Changing a nanobody against oxidized purine nucleoside triphosphate hydrolase

The target is oxidized purine nucleoside triphosphate hydrolase: MKQATLGFLIKRDENGKISEILLAMKKRGFGKGRINGTGGKVVSGEKIKDCVIRETQEEIAVTMIQPKKFGLIKFRFKYNENFNQDVHFYMCERWEGEPAESEEMKPRWYKIENIPYQKMWPDDKFWMPLFLRDKKITGKILFGENDLILENSIKSTD

The starting binder is a nanobody, numbered sequentially along its chain: QVQLQESGGGLVQAGGSLRLSCAASEHLPDDYAMGWFRQAPGKEREFVAAIEVYDGNTYYADSVKGRFTISRDNAKRTQYLQMSSLKPEDTAVYYCAAIIAASKFGLSFKVLYWGQGTQVTVSS

Backbone model:
Amino acid sequence: MKQATLGFLIKRDENGKISEILLAMKKRGFGKGRINGTGGKVVSGEKIKDCVIRETQEEIAVTMIQPKKFGLIKFRFKYNENFNQDVHFYMCERWEGEPAESEEMKPRWYKIENIPYQKMWPDDKFWMPLFLRDKKITGKILFGENDLILENSIKSTD
Amino acid sequence: QVQLQESGGGLVQAGGSLRLSCAASEHLPDDYAMGWFRQAPGKEREFVAAIEVYDGNTYYADSVKGRFTISRDNAKRTQYLQMSSLKPEDTAVYYCAAIIAASKFGLSFKVLYWGQGTQVTVSS
């Protein structure tokens, strides 16, 4: 089963609640204009946590310090099972470096009430609100044709 | 409206090769990919291969890996599917498609435009 990571830098308010999240817009190529966290495919021999650290460094010039896993979502594709993958979700509250725009990505901090779901991937609205309330997430999304979501079992584990 | 025209289909013996082409009527934006899907009689349409317009990354169904190669000539607005080591199970109508990403890893596709299809028949 193919493995991938998705990572998010966060800030908390004085009450310890998540108040801001760093998201980045893809500037070029396939998926251009979509807003996402950092991450990518886990390469052979790489630990999953090391993948999210490496991809975040490459994409926004930030080295995550002790990223914490908050979820696992199984992406399944009815008409192309070769794209089936498990995505491991990480958050990070401490990092070295400053988020920087690159040729590929344009990062921006968002207050949680201003997250632009319409510019994000269609599944994000099902798990992002749970994560932002500090919930651990799990589940499966089954895609059909034309990004149609056929099944969605995303839920909190706490 | 983008129109896609396939060519290169036909009859070939098992073990043989064919090259499919797909020409687009207009220049495609860099956030597109071009793909091939196929449909055998009595079966659902399935993904075969895709190539990203901007980055040139390629994707293959497991059933065709190592036998099929997708490529693109951006100047001609044309993509190619080189099919080698053909098997009777590759017999299908092959459709060219223009697609955009539907997932954050470019692995789910939304088809914007379909070609009309070209028949490939592999005899044993």

Nothing here is measured in a lab: the structures and the outcomes are all computer predictions.

1. If we introduce Y32N in the binder's CDR1 loop, does binding go down? Prediction: no, it holds about steady. Tyrosine only grazes the target's F30, and asparagine does the same, so the aromatic ring seems to contribute little here. The starting sequence remains the working design.

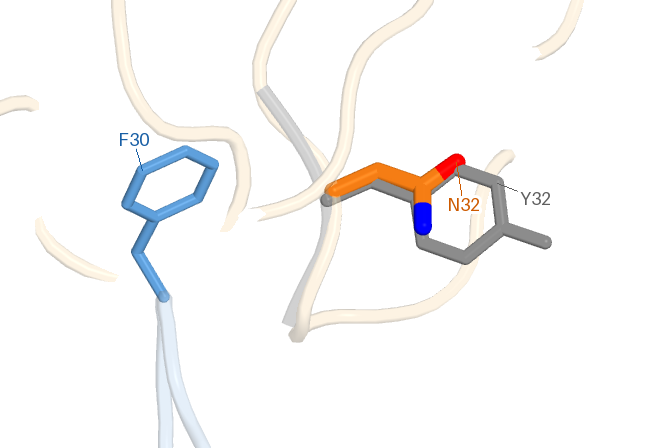
Y32N beside the target's F30, with the old side chain in gray, the new one in orange and the target in blue. Here and below, any dashes link polar atoms that lie close in one sampled model; only those that persist from model to model count as bonds in the text.

2. What should I100E, in the CDR3 loop, do to binding strength, if anything? Prediction: probably weaken it. Isoleucine makes only marginal contact with the target's F30, and the variant cannot be placed reliably on the target. A charge may be unwelcome near that ring, or the loop may need isoleucine for its shape. I100 stays.

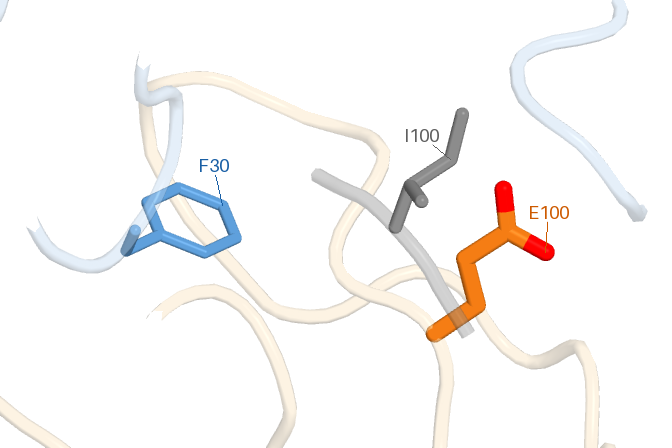
I100E with the target's F30.

3. How does K110V in CDR3 affect complex formation? Prediction: the complex is disfavored. Lysine just brushes the target's N146 and D147, and with valine no dependable binding arrangement emerges. Such light contacts do not explain the loss, although a positive charge near D147 could be useful. The working design keeps K110.

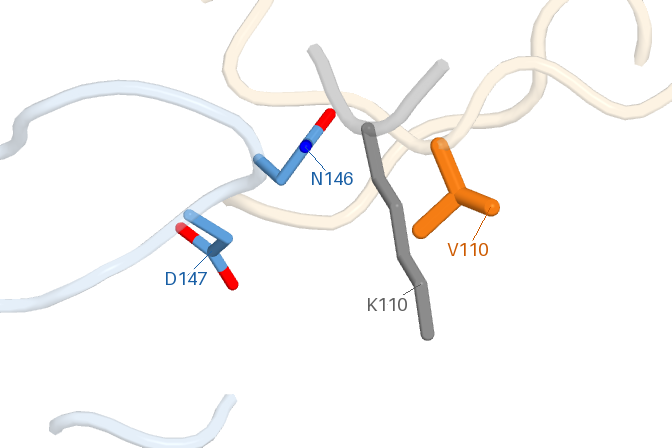
K110V with the target's N146 and D147.

4. True or false: with V111Q in CDR3, the binder no longer binds as well as the working design. Prediction: true, it binds less well. V111 makes a backbone hydrogen bond to the target's N146, while the variant's position on the target is uncertain. Glutamine has the same backbone atoms, so the effect may be indirect, through loop shape. The change is dropped.

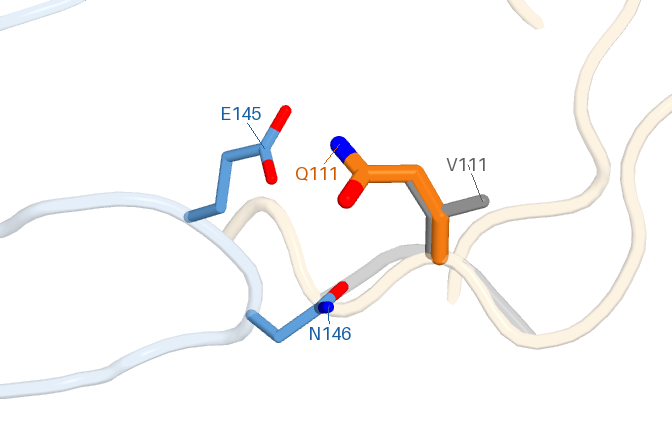
V111Q laid onto the earlier design's pose, near the target's E145 and N146.

5. Can the F105N variant, altered in CDR3, out-bind the working design? Prediction: no, it falls short. Phenylalanine rests against the target's G40 and V87, whereas the asparagine variant has no convincing fit. A small polar amide is probably a poor substitute for a broad ring on this nonpolar surface. F105 stays.

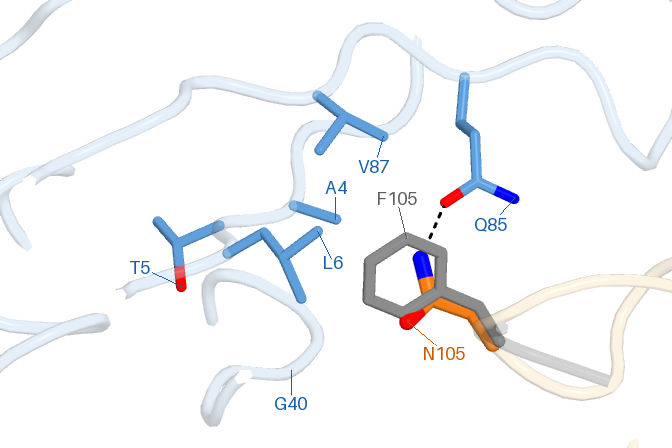
F105N among the target's L6, G40, Q85 and V87.

6. If we make K104R in CDR3, does binding go down? Prediction: no, it goes up. Lysine lies against the target's L6, N36 and W121 and forms a salt bridge with D124. Arginine keeps all of that, adding a hydrogen bond to N36 and a salt bridge with D123. Its wide guanidinium group can engage several partners at once, which likely explains the gain. The binder's F109 also meets the target's N80. K104R joins the working design.

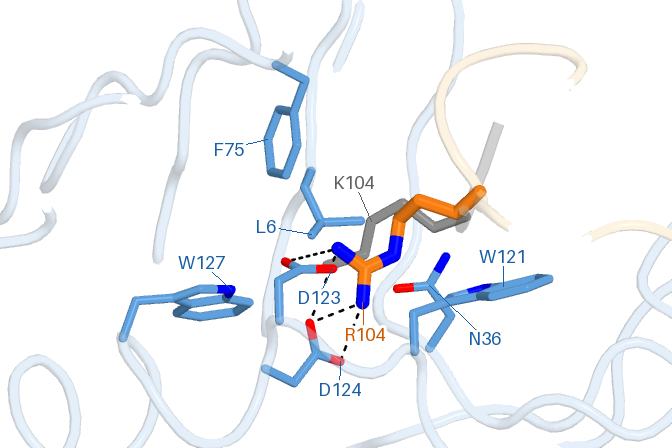
K104R with the target's L6, N36, W121, D123 and D124.

7. What would you expect L107G in CDR3 to do to binding? Prediction: probably strengthen it, by a large margin. In the working design, leucine leans on the target's F30 and F83. Glycine instead makes a backbone hydrogen bond to the target's N80. The binder's S103 now reaches target F143, and its S108 hydrogen-bonds to the target backbone at G144 and N146, though binder F105 leaves target L6 and binder F109 leaves N80. Glycine's small size and flexibility may let the loop settle better. L107G is carried forward.

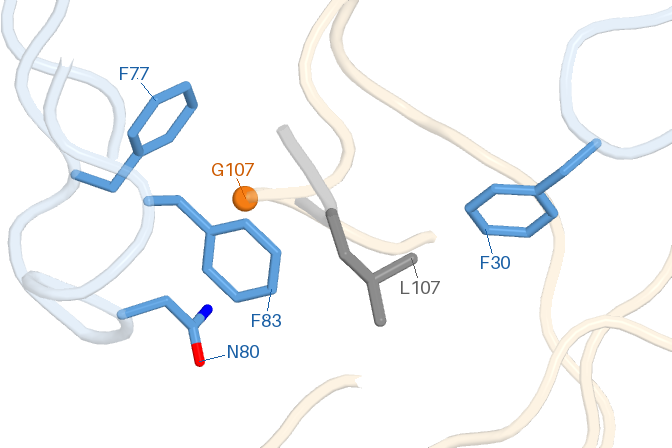
L107G with the target's F30, F77, N80 and F83.

8. What is the effect of R104A on complex formation? Prediction: the complex is disfavored. Alanine still touches the target's W121, but loses L6, N36 and the salt bridges with D123 and D124. A new backbone hydrogen bond from binder F105 to target Q85 apparently cannot compensate. This suggests that the site rewards reach and positive charge, and R104 stays.

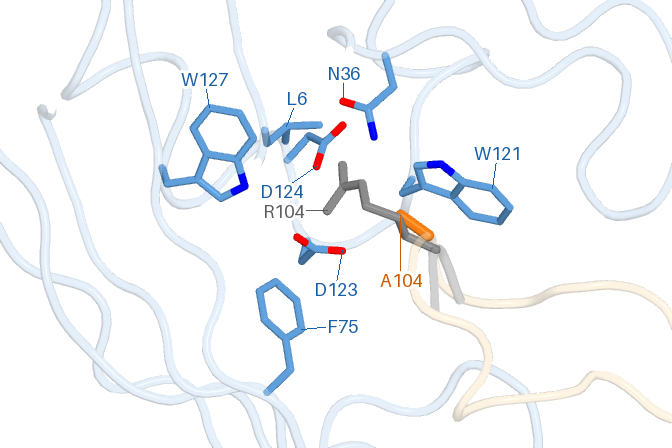
R104A with the target's L6, N36, W121, D123 and D124.

9. True or false: A102L in CDR3 leaves binding weaker than in the working design. Prediction: true, it is weaker. Both side chains sit against the target's N146 and D147, but other contacts shift. Binder F109 loses target F30 and its backbone pairing with N146 while gaining N80, and binder S108 trades a hydrogen bond to target G144 for one to D147. The extra bulk may push the loop out of place. A102 is kept.

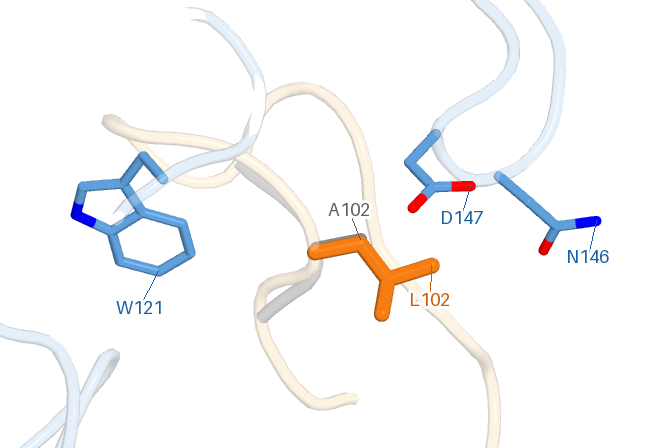
A102L with the target's W121, N146 and D147.

10. Can the Y59L variant, altered in CDR2, out-bind the working design? Prediction: no, it roughly ties. Tyrosine and leucine both lie against the target's F83, so a nonpolar surface seems sufficient, with or without the ring and hydroxyl. The working design retains Y59.

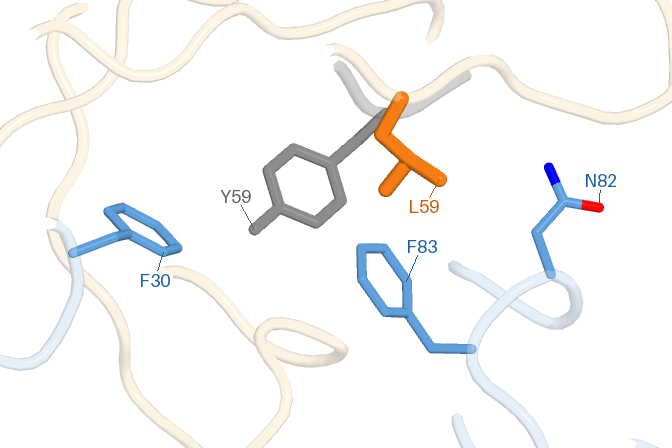
Y59L with the target's F30, N82 and F83.

11. If we introduce G106A in CDR3, does binding go down? Prediction: yes, it drops. Glycine skims the target's F30 and F83, and alanine skims only F83. The binder's framework gains contacts with target Y79 and F83, but binder S103 loses target F143 and binder S108 loses its hydrogen bond to target G144. Even a methyl group may restrict how this loop bends. G106 stays.

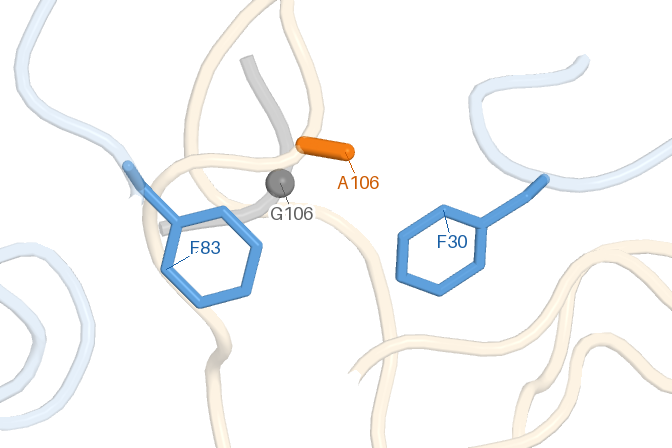
G106A with the target's F30 and F83.

12. What should A33I in CDR1 do to binding strength? Prediction: probably weaken it greatly. Either residue contacts the target's F30, but with isoleucine the binder's F109 loses touch with that ring. A hydrogen bond to target N82 also passes from the binder's Y60 backbone to its D62. The branched side chain plausibly crowds a space that suits alanine. The change is discarded.

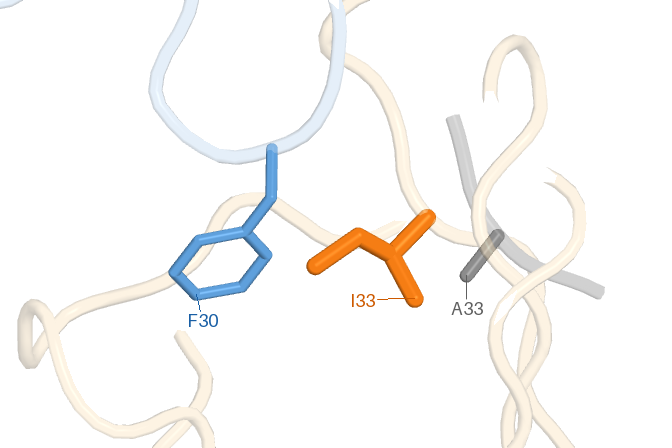
A33I with the target's F30.

13. How do Y54F in CDR2 and A101P and S108A in CDR3 together affect complex formation? Prediction: the complex is favored. Binder F54 stays against the target's R28 and G29, without tyrosine's hydrogen bond to R28. Binder P101 keeps alanine's contacts with target F30 and W121 and adds G31. Binder A108 gives up serine's hydrogen bonds to target G144 and N146, keeps F77 and adds F143. Proline may stiffen the loop, and alanine may suit its aromatic neighbors, but no single change can be credited. All three enter the working design.

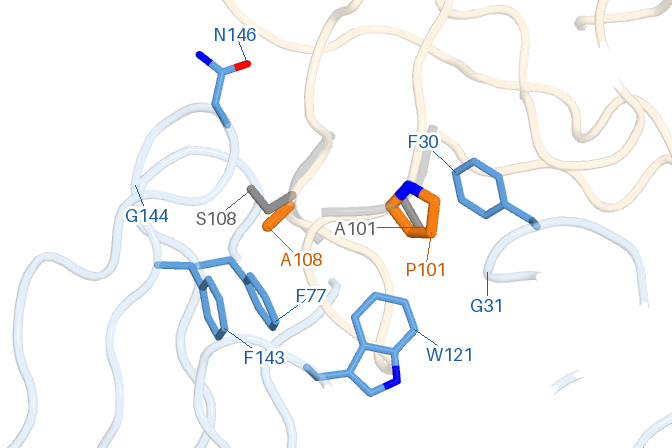
S108A and A101P with the target's F30, G31, F77, W121 and F143.

14. True or false: with D31N in CDR1 plus I99L and F105G in CDR3, the binder falls behind the working design. Prediction: true, it binds far less well. Binder N31 touches the target's K32 as aspartate does, while L99 has a looser hold on target F30 than isoleucine. Binder F105 nestles against the target's F75, Q85 and V87, whereas glycine hardly reaches F83 and Q85. Binder R104 also loses target L6. Removing the ring is a likely contributor, given F105N, but the effects cannot be separated. None is kept.

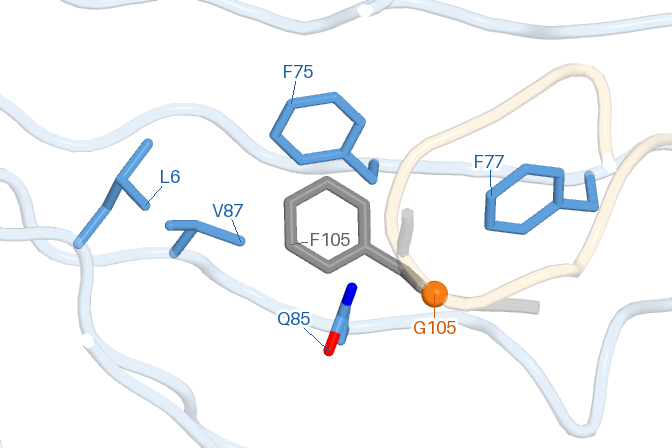
F105G with the target's L6, F75, F77, Q85 and V87.

15. Can the G107L variant, which restores the original leucine, out-bind the working design? Prediction: no, it falls far short. Leucine contacts the target's F83, but the backbone hydrogen bond to N80 disappears. Farther away, the binder's E44 loses its hydrogen bond to target Y79, and its F47 and Y59 lose target N80 and F30, respectively. Bulk here appears to disturb how the whole binder sits. G107 stays.

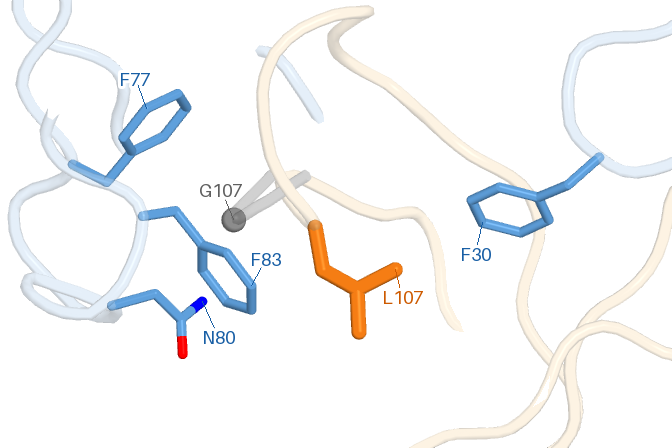
G107L with the target's F30, F77, N80 and F83.

16. If we introduce D31W in CDR1, does binding go down? Prediction: yes, it drops. Both residues rest against the target's K32, so the contacts offer no clear explanation. A small acidic side chain may simply suit a neighboring lysine better than a large indole does. D31 is retained.

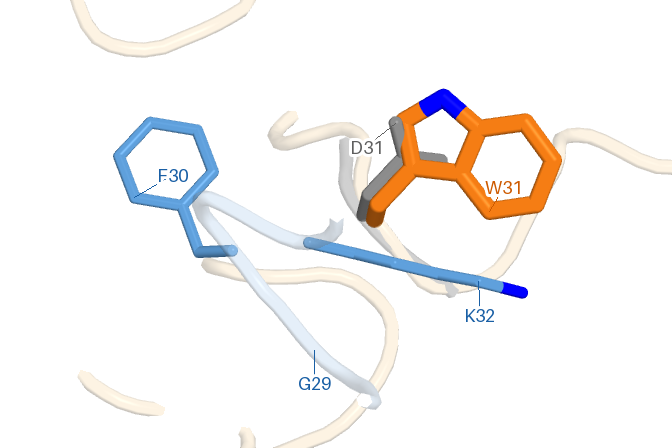
D31W with the target's G29, F30 and K32.

17. What would you expect F54E in CDR2 to do to binding, if anything? Prediction: probably nothing. Glutamate keeps the contacts with the target's R28 and G29, adding a salt bridge to R28 and a hydrogen bond to the G29 backbone. The binder's D55 also pairs with R28. The cost of drawing charged groups out of water may cancel these gains. The working design keeps F54.

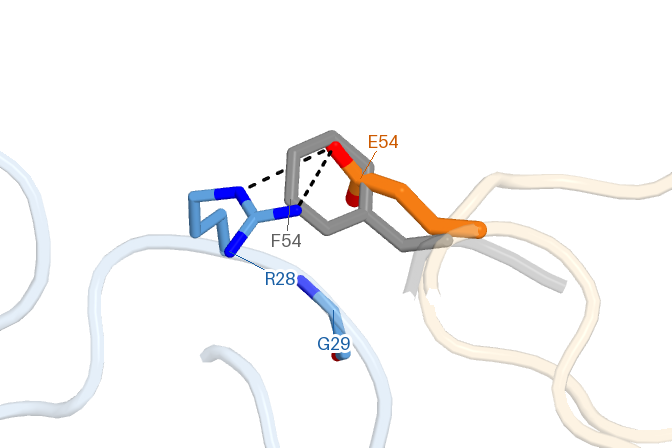
F54E with the target's R28 and G29.

18. What does A102V in CDR3 do to complex formation? Prediction: the complex is disfavored. Alanine touches the target's D147, and valine touches both D147 and F143. The added contact does not explain the decline, but together with A102L, the result suggests that room is limited here. A102 stays.

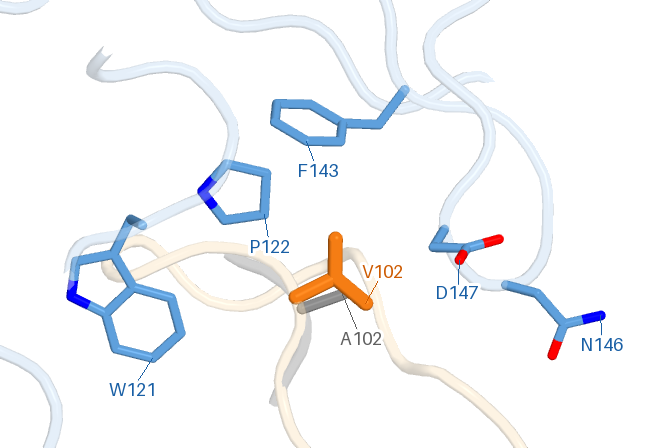
A102V with the target's W121, F143, N146 and D147.

The best design overall is variant 13, which carries Y54F, A101P, K104R, L107G and S108A. It is predicted to bind far better than the start, with a confidently modelled interface.

Its sequence is: QVQLQESGGGLVQAGGSLRLSCAASEHLPDDYAMGWFRQAPGKEREFVAAIEVFDGNTYYADSVKGRFTISRDNAKRTQYLQMSSLKPEDTAVYYCAAIIPASRFGGAFKVLYWGQGTQVTVSS

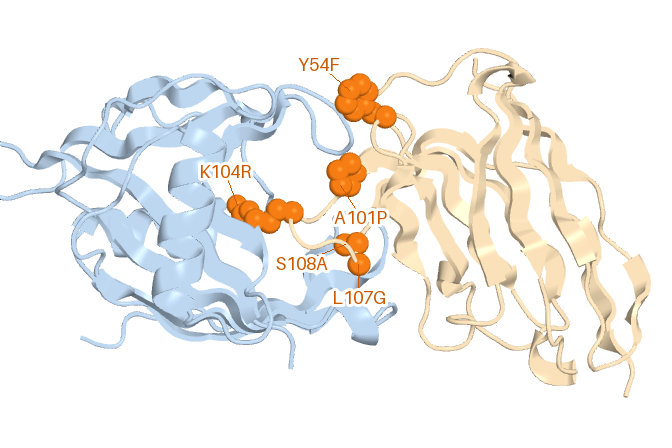
The whole final complex, with the target in pale blue, the binder in pale orange and the side chains that differ from the start as orange spheres.

So what does this target want from a binder? The predictions favor an interface carried mainly by CDR3. Binder position 104 does best with arginine, long and positively charged, reaching the target's N36, D123 and D124. Position 105 favors a large nonpolar ring against target F75 and V87. Glycine is preferred at 106 and especially at 107, apparently because it lets the loop lie close to the target. P101 and A108 fit beside the target's aromatic residues, though their support comes only as a group with F54.

Around that core, the predictions favor alanine at binder position 33, against target F30, and at 102, against target D147. Positions 32, 54 and 59 on the binder are more forgiving, and even added salt bridges around 54 bring no predicted gain.

The predictions argue against adding bulk at binder positions 31, 33, 102, 106 or 107, and against stripping the charge from 104 or the ring from 105. They also favor leaving the binder's I100, K110 and V111 alone: their contacts are light or made through the backbone, yet the replacement tried at each lowers predicted binding.